Biochemist: The target is the phosphocarrier protein HPr, from the Terrabacteria group: MYEKQVQVINETGLHARPASLFIAEAMKFKSNITLIKEGKTANGKSMLNVLSLGMNKGTIITIKAEGDDEQLAVEKLADFITNLKD

The starting nanobody, numbered sequentially along its chain, is: QVQLVETGGGLVQAGGSLRLSCAASGNISSLIEVGWYRQAPGKQRELVAAITAGGGTNYADSVQGRFTISRDNAKNAVYLQMNSLTPEDTAVYFCNAVKFIDPRYYDVGIYWGQGTQVTVSS

The two are predicted to dock like this:
Amino acid sequence: MYEKQVQVINETGLHARPASLFIAEAMKFKSNITLIKEGKTANGKSMLNVLSLGMNKGTIITIKAEGDDEQLAVEKLADFITNLKD
Amino acid sequence: QVQLVETGGGLVQAGGSLRLSCAASGNISSLIEVGWYRQAPGKQRELVAAITAGGGTNYADSVQGRFTISRDNAKNAVYLQMNSLTPEDTAVYFCNAVKFIDPRYYDVGIYWGQGTQVTVSS
């Protein structure tokens, strides 16, 4: 298991278009991906789950992965979030 | 709007198989994601499997290796093949779809079917 905290810094957050791109990136990894916001969890490979989590500007989330590629998955997905642009 | 109709539910003995179908109005190739969720009595609705427009699949741990989600654009349908069923798989199964409403504003619509009952007897 590997995890990392990141903060959403862009003004519009992880809205529908960047969420779909996040899901496409997450799908490249074999690991189970969990997003955690204030105790609430979401399946990081599910568009519906990710959108329901509500990742707005300033949101701190934990990206958790469990599997053979867990470290690479967390690092890549954390980079995706920290590099979000409006 | 997207209408979703599930078929293929029923009663099956443990160890058996069922294939669920989700027929969609409109063009399923335009849907961001189609998924199967299930809800057993007294439990919350949970993700079973999902398939994206790009063909990526995602499964709940409890069904990994036993269930397969697939998409047939020509038939405008999404399928859930359920093998090695156990009584713990008993639930109402719902089809879900996520679609961009307006690509410029990135609003989404979220759509659910009415559900189909799956009952696995021991």

Structural biologist: The structures here are computer models, and every effect on binding is predicted from them rather than measured.

Biochemist: The first round is Y105G/Y106D, in the binder's CDR3. Tyr105 has no steady partner, while Tyr106 rests on target His15. What is the verdict?

Structural biologist: Favourable; predicted binding goes up, and this becomes the incumbent. Asp106 only grazes target His15 and Ala16, but Gly105 and Arg104 gain backbone hydrogen bonds to target Arg17, and binder Val98 meets target Met47. Glycine's flexibility may let the loop settle closer, though neither swap is tested alone.

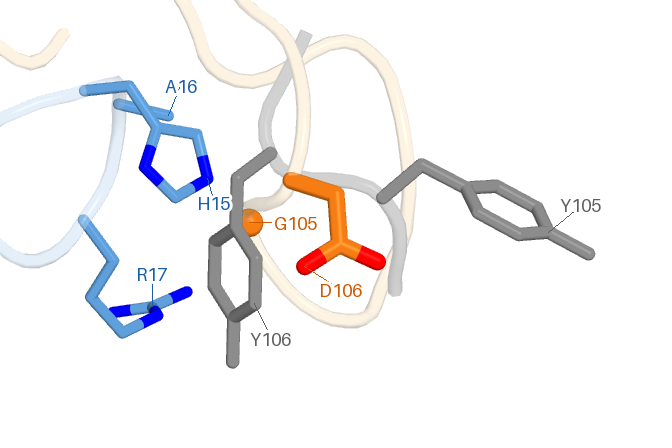
Y105G/Y106D near target His15, Ala16 and Arg17, with old side chains gray, new ones orange and target residues blue. Here and below, any dashes link polar atoms that lie close in one sampled model; the description keeps to bonds found in a majority of the models.

Biochemist: Next is N58Q/P103E/R104K. In CDR2, Asn58 hydrogen-bonds to target Asn43 and lies against Lys45. Pro103 brushes target Arg17, which Arg104's backbone bonds. Which way does affinity move?

Structural biologist: Sharply downward in the prediction. Gln58 keeps both contacts and adds a bond to the target's Lys45 backbone, while the Arg17 contacts persist. The contacts don't explain the drop.

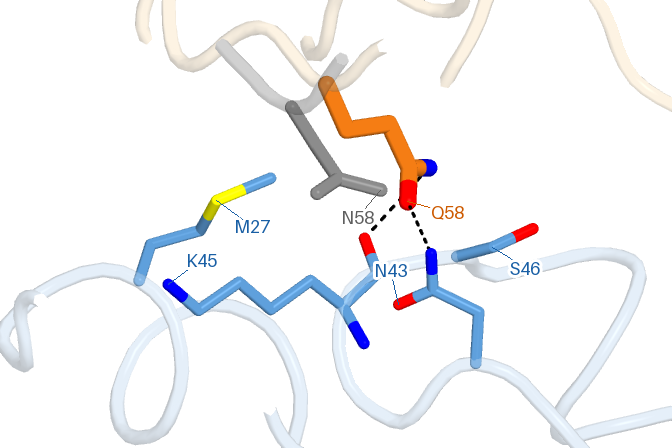
N58Q beside target Asn43 and Lys45.

Biochemist: In T57I/N58D/G105W, Thr57 skims target Met27, Asn58 holds Asn43 and Lys45, and Gly105 bonds Arg17. What happens to the complex?

Structural biologist: It is predicted to weaken greatly. Ile57 changes little, and Asp58 keeps its partners and adds Met27. Trp105 leans on Arg17 without the backbone bond, and binder Glu33 loses its bond to target Leu48's backbone. Bulk at 105 may unseat the loop.

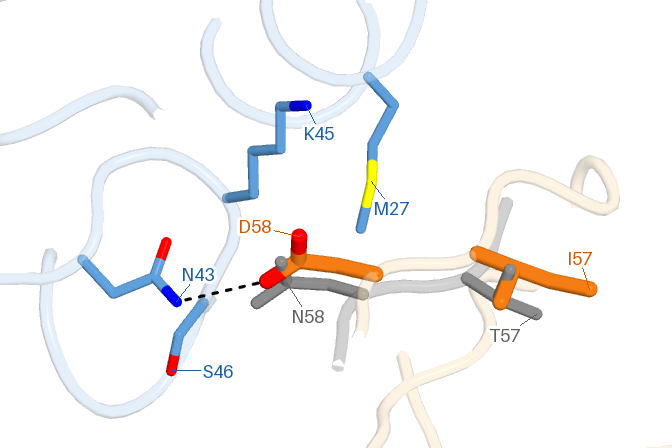
N58D and T57I near target Met27, Asn43 and Lys45.

Biochemist: How do you judge E33K/N58S? Glu33, in CDR1, nestles against target Ser46 and Met47 and bonds the backbone of Met47 and Leu48. Asn58 holds target Asn43 and Lys45.

Structural biologist: Very unfavourable, as predicted, with no reliable bound arrangement. A carboxylate can accept hydrogen bonds from backbone NH groups and lysine cannot, which makes E33K the likelier cause.

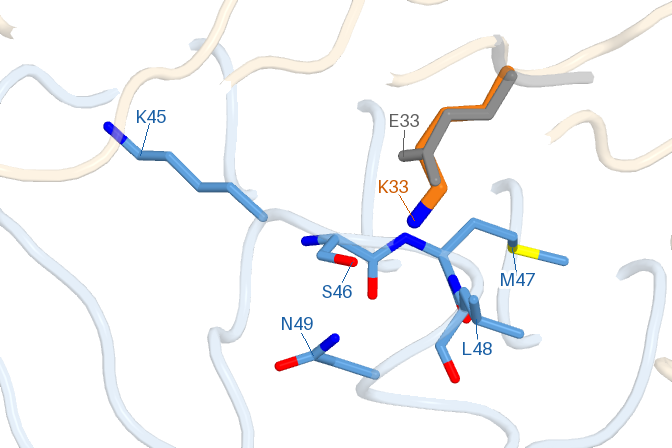
E33K laid onto the earlier design's pose, beside target Ser46, Met47 and Leu48.

Biochemist: Now N58S/P103K/G109E. Asn58 has those same partners, Pro103 is at the fringe of target Arg17, and Gly109 has no steady contact. Where does affinity go?

Structural biologist: Upward in the model, making this the incumbent. Ser58 trades target Asn43 for a bond to Lys45's backbone, Lys103's backbone bonds Arg17, and Glu109 stays free. Binder Glu33 gains a bond to target Ser46, and framework Tyr37 bonds target Asn49's side chain and backbone, though Val98 leaves Met47. The richer polar network probably helps, but the swaps share the credit.

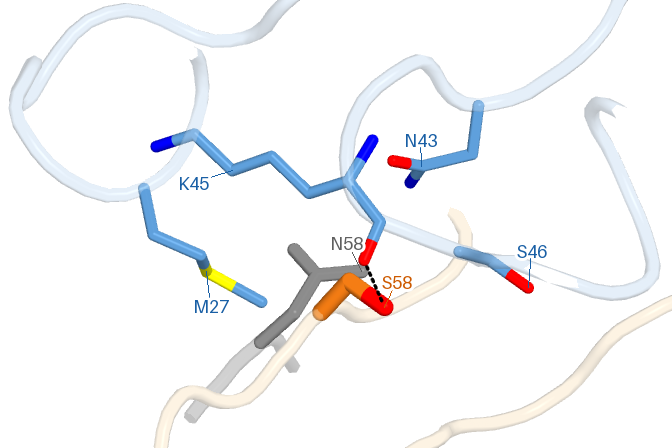
N58S beside target Asn43, Lys45 and Ser46.

Biochemist: What does F100Y/R104I do to the complex? In CDR3, Phe100 covers target Ala16 and Arg17, and Arg104's backbone bonds Arg17.

Structural biologist: Weakens it, by prediction. Tyr100 keeps the packing and adds a bond to target Ser20, but binder positions 103 and 104 both lose their bonds to Arg17. That loss may outweigh the gain.

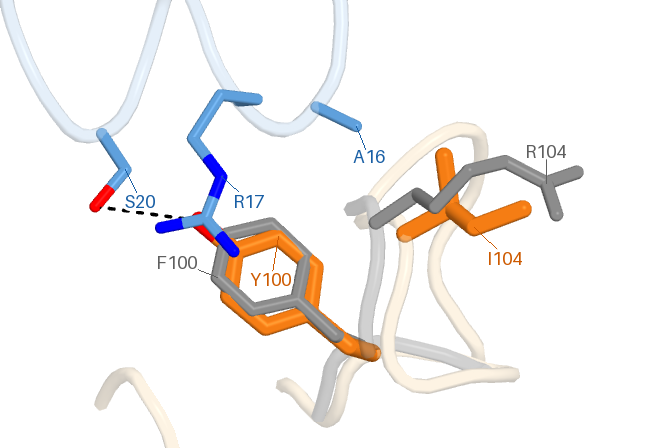
F100Y/R104I near target Ala16, Arg17 and Ser20.

Biochemist: And your verdict on S58H/Y59K? Ser58 bonds target Lys45's backbone, and Tyr59's backbone bonds target Asn43.

Structural biologist: Unfavourable; expected binding falls. His58 bonds Asn43, Lys59 loses steady contact, and binder Asp107 picks up target His15. However, the Glu33 bond to target Ser46 and the Tyr37 bonds to target Asn49 vanish, suggesting that the binder shifts.

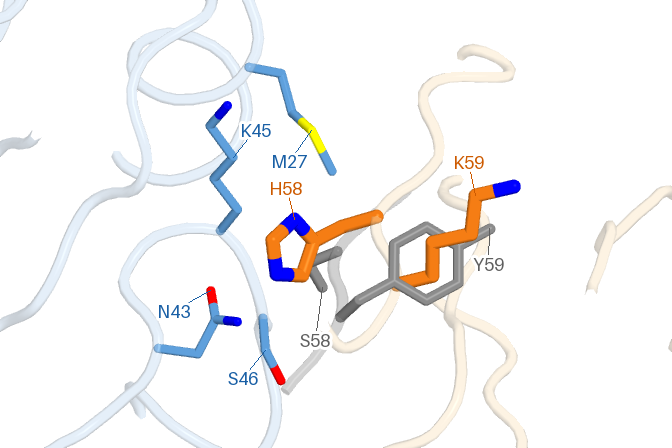
S58H/Y59K near target Asn43 and Lys45.

Biochemist: Take A50Y/T52I/F100M. In CDR2, Ala50 just reaches target Ser46, and Thr52 skims Ile23 and Met27. Phe100 covers target Ala16 and Arg17. Which direction?

Structural biologist: Steeply downward in the prediction, and no convincing complex emerges. Tyrosine may be too large for the space by Ser46, though the swaps can't be separated.

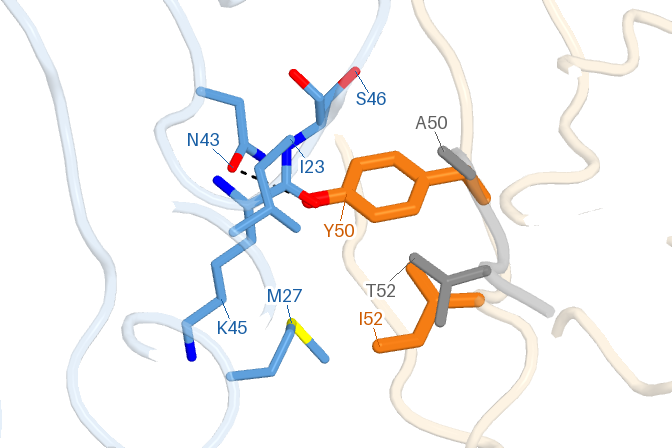
A50Y and T52I near target Ile23, Met27 and Ser46.

Biochemist: How does the complex take G56H/T57S/Y59L? Gly56 and Thr57 graze target Met27, Thr57 also grazes Lys45, and Tyr59's backbone bonds Asn43.

Structural biologist: It is modelled as much weaker. His56 settles on Met27 and Ser57 still grazes it, but Leu59 loses Asn43. Binder Tyr37 and Leu47 loosen from target Asn49, and binder Asn96 from target Leu48. Gaining the edge seems to cost the centre.

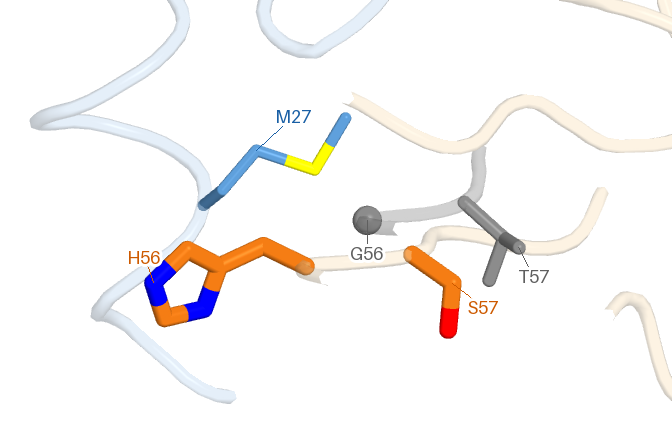
G56H and T57S beside target Met27.

Biochemist: What about T57L/I110Y? Thr57 lightly touches target Met27 and Lys45, and Ile110, in CDR3, sits against target Leu48.

Structural biologist: Strongly unfavourable for predicted binding. Both new residues keep those contacts and binder Val108 reaches target Leu51, but Tyr37 and Leu47 let go of target Asn49. The larger ring may push the neighbouring framework away.

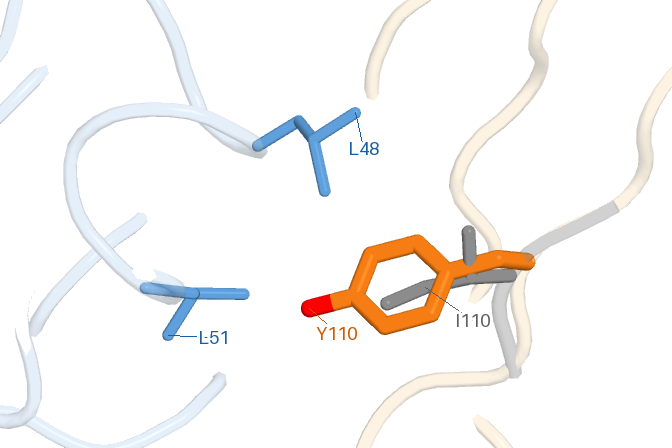
I110Y beside target Leu48 and Leu51.

Biochemist: In T52N/S58E/V108I, Thr52 skims target Ile23 and Met27, Ser58 bonds Lys45's backbone, and Val108 lies on Ala16. How does affinity respond?

Structural biologist: The computed affinity drops a long way. Asn52 grazes only Met27, Glu58 bonds Asn43 instead, and Ile108 adds Leu51. The binder's Glu33 bond to target Ser46 goes, along with part of its hold on Asn49. As with histidine, a longer residue at 58 may displace that network.

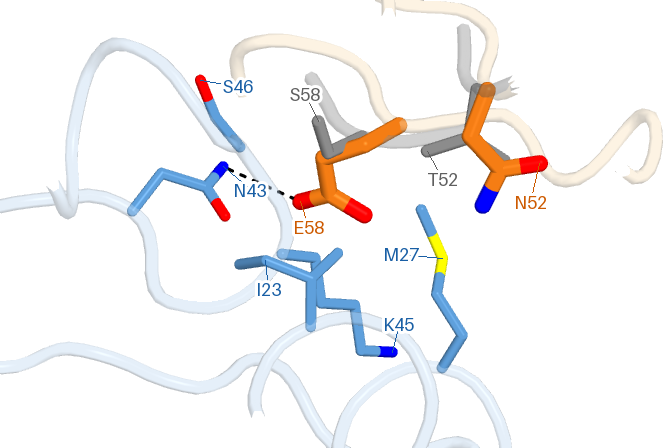
S58E and T52N near target Ile23, Met27, Asn43 and Lys45.

Biochemist: Does V98I/D106H alter the complex's strength? In CDR3, Val98 contacts target Leu48, and Asp106 brushes His15 and Ala16.

Structural biologist: It is predicted to weaken. Ile98 adds target Met47 and His106 stays peripheral, but Glu33's bond to target Ser46 and Tyr37's to Asn49 disappear. Even an extra methyl group may crowd this patch.

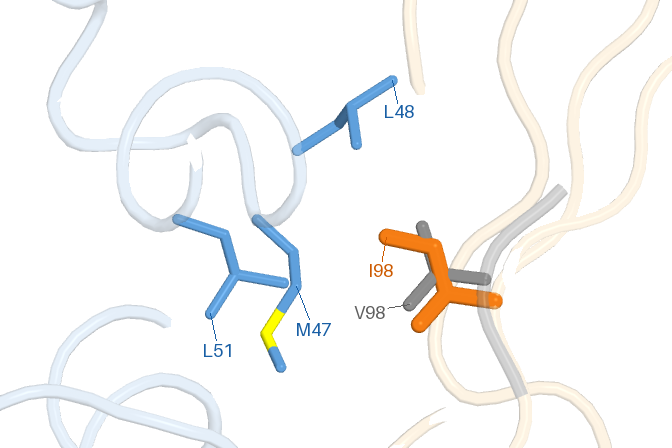
V98I beside target Met47, Leu48 and Leu51.

Biochemist: How would you rate E33S/N96W? Glu33 bonds target Ser46 and the Met47 and Leu48 backbone, and Asn96, in CDR3, abuts Leu48.

Structural biologist: Very unfavourable, and the prediction finds no dependable pose. Serine is probably too short to replace glutamate's bonds, and tryptophan may not fit beside Leu48.

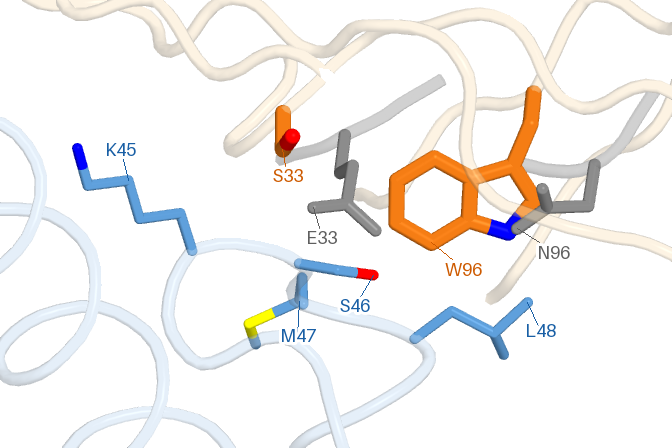
E33S/N96W near target Ser46, Met47 and Leu48.

Biochemist: Then T57S/V98S/D107P. Thr57 grazes target Met27 and Lys45, Val98 contacts Leu48, and Asp107 skims Ala16. Up or down?

Structural biologist: Far down, by prediction, with the binder's placement uncertain. Serine would remove hydrophobic cover from Leu48, and proline could distort CDR3; either might be responsible.

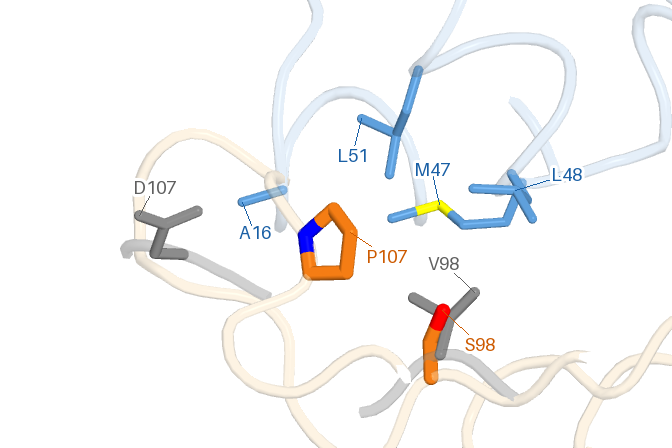
V98S and D107P laid onto the earlier design's pose, near target Ala16 and Leu48.

Biochemist: What does T57I/F100M/R104K do? Thr57 borders target Met27 and Lys45, Phe100 covers Ala16 and Arg17, and Arg104's backbone bonds Arg17.

Structural biologist: It greatly weakens the modelled complex. Ile57 only grazes Met27, Met100 keeps Ala16 but loses Arg17, and Lys104 lacks the backbone bond. Lysine kept that bond earlier, so I suspect the missing ring, a flat surface well suited to arginine.

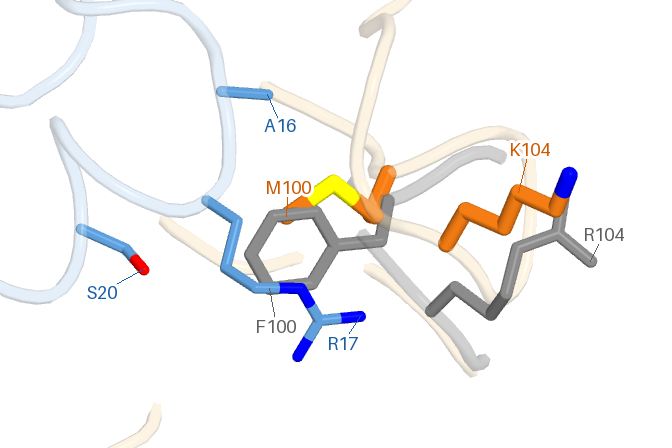
F100M and R104K near target Ala16, Arg17 and Ser20.

Biochemist: Your verdict on E33S/S58D? Glu33 grips the target from Ser46 to Leu48, and Ser58 bonds Lys45's backbone.

Structural biologist: Predicted binding falls heavily, again without a trustworthy pose. Asp58 allowed a pose earlier, when Glu33 was present, which points toward the loss of glutamate.

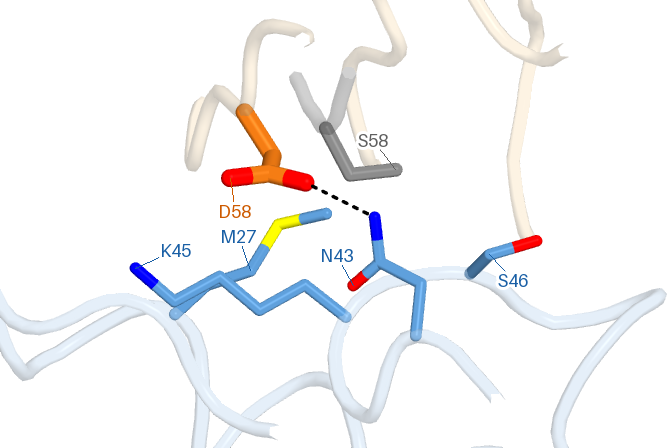
S58D beside target Asn43, Lys45 and Ser46.

Biochemist: With E33F/V108I, Glu33 has that same grip, and Val108 lies on target Ala16. Which way does affinity go?

Structural biologist: Well downward in the model. Ile108 stays on Ala16, and Phe33 spreads over target Ile23, Met27, Ser46 and Met47. But the ring can't supply glutamate's hydrogen bonds, and Tyr37's bonds to target Asn49 go too. Hydrophobic contact seems a poor substitute here.

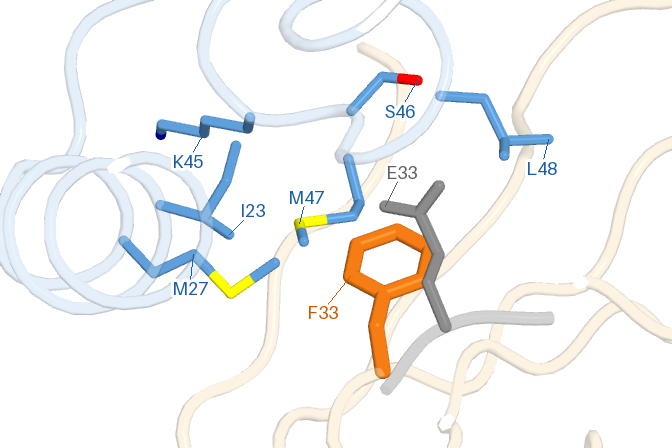
E33F among target Ile23, Met27, Ser46 and Met47.

Biochemist: How does G56I/S58G affect the complex? Gly56 skims target Met27, and Ser58 bonds Lys45's backbone.

Structural biologist: The prediction is a weaker complex. Ile56 and Thr52 press on target Met27, which Gly58 only brushes. Binder Tyr37 gains a bond to target Ser46, but Glu33 loses Ser46 and its Leu48 bond. The binder apparently slides toward Met27 at Glu33's expense.

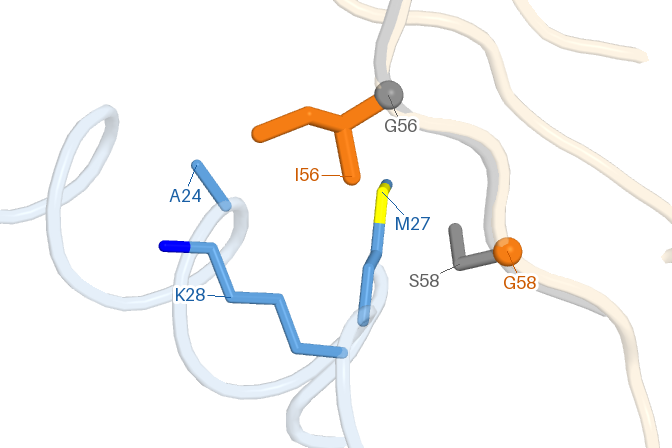
S58G/G56I near target Ala24, Met27 and Lys28, with the old binder laid onto the new pose.

Biochemist: Which design comes out best overall?

Structural biologist: The incumbent from round five, carrying N58S/P103K/Y105G/Y106D/G109E. It has a confidently modelled interface and is predicted to bind far better than the start: QVQLVETGGGLVQAGGSLRLSCAASGNISSLIEVGWYRQAPGKQRELVAAITAGGGTSYADSVQGRFTISRDNAKNAVYLQMNSLTPEDTAVYFCNAVKFIDKRGDDVEIYWGQGTQVTVSS

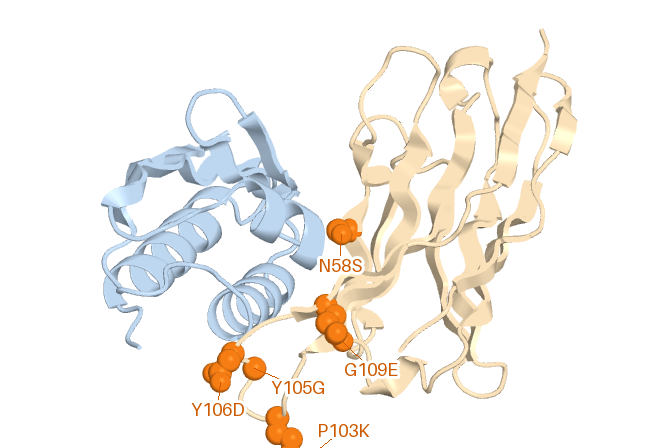
The whole final complex, with the target pale blue, the binder pale orange and side chains that differ from the start as orange spheres.

Biochemist: So what does this target want from a binder?

Structural biologist: The predictions favour a polar grip on the target's stretch from Asn43 to Asn49. Binder Glu33 supplies a carboxylate for Ser46 and the Met47 and Leu48 backbone, and every variant replacing it fares far worse. Tyr37 bonds Asn49, a small polar Ser58 bonds Lys45's backbone, and Tyr59's backbone meets Asn43.

They also favour snug packing, with binder Ile32 on target Met47, and Tyr37, Asn96, Val98, Ile110 and Trp112 around target Leu48. At target Arg17, they favour an aromatic ring at binder position 100 and backbone bonds from 103 to 105, with glycine at 105.

They disfavour extra bulk around Leu48, long or acidic residues at 58, and contact with target Met27 gained at the cost of the central hydrogen bonds. Because the swaps all come in groups, each single-position preference remains an inference.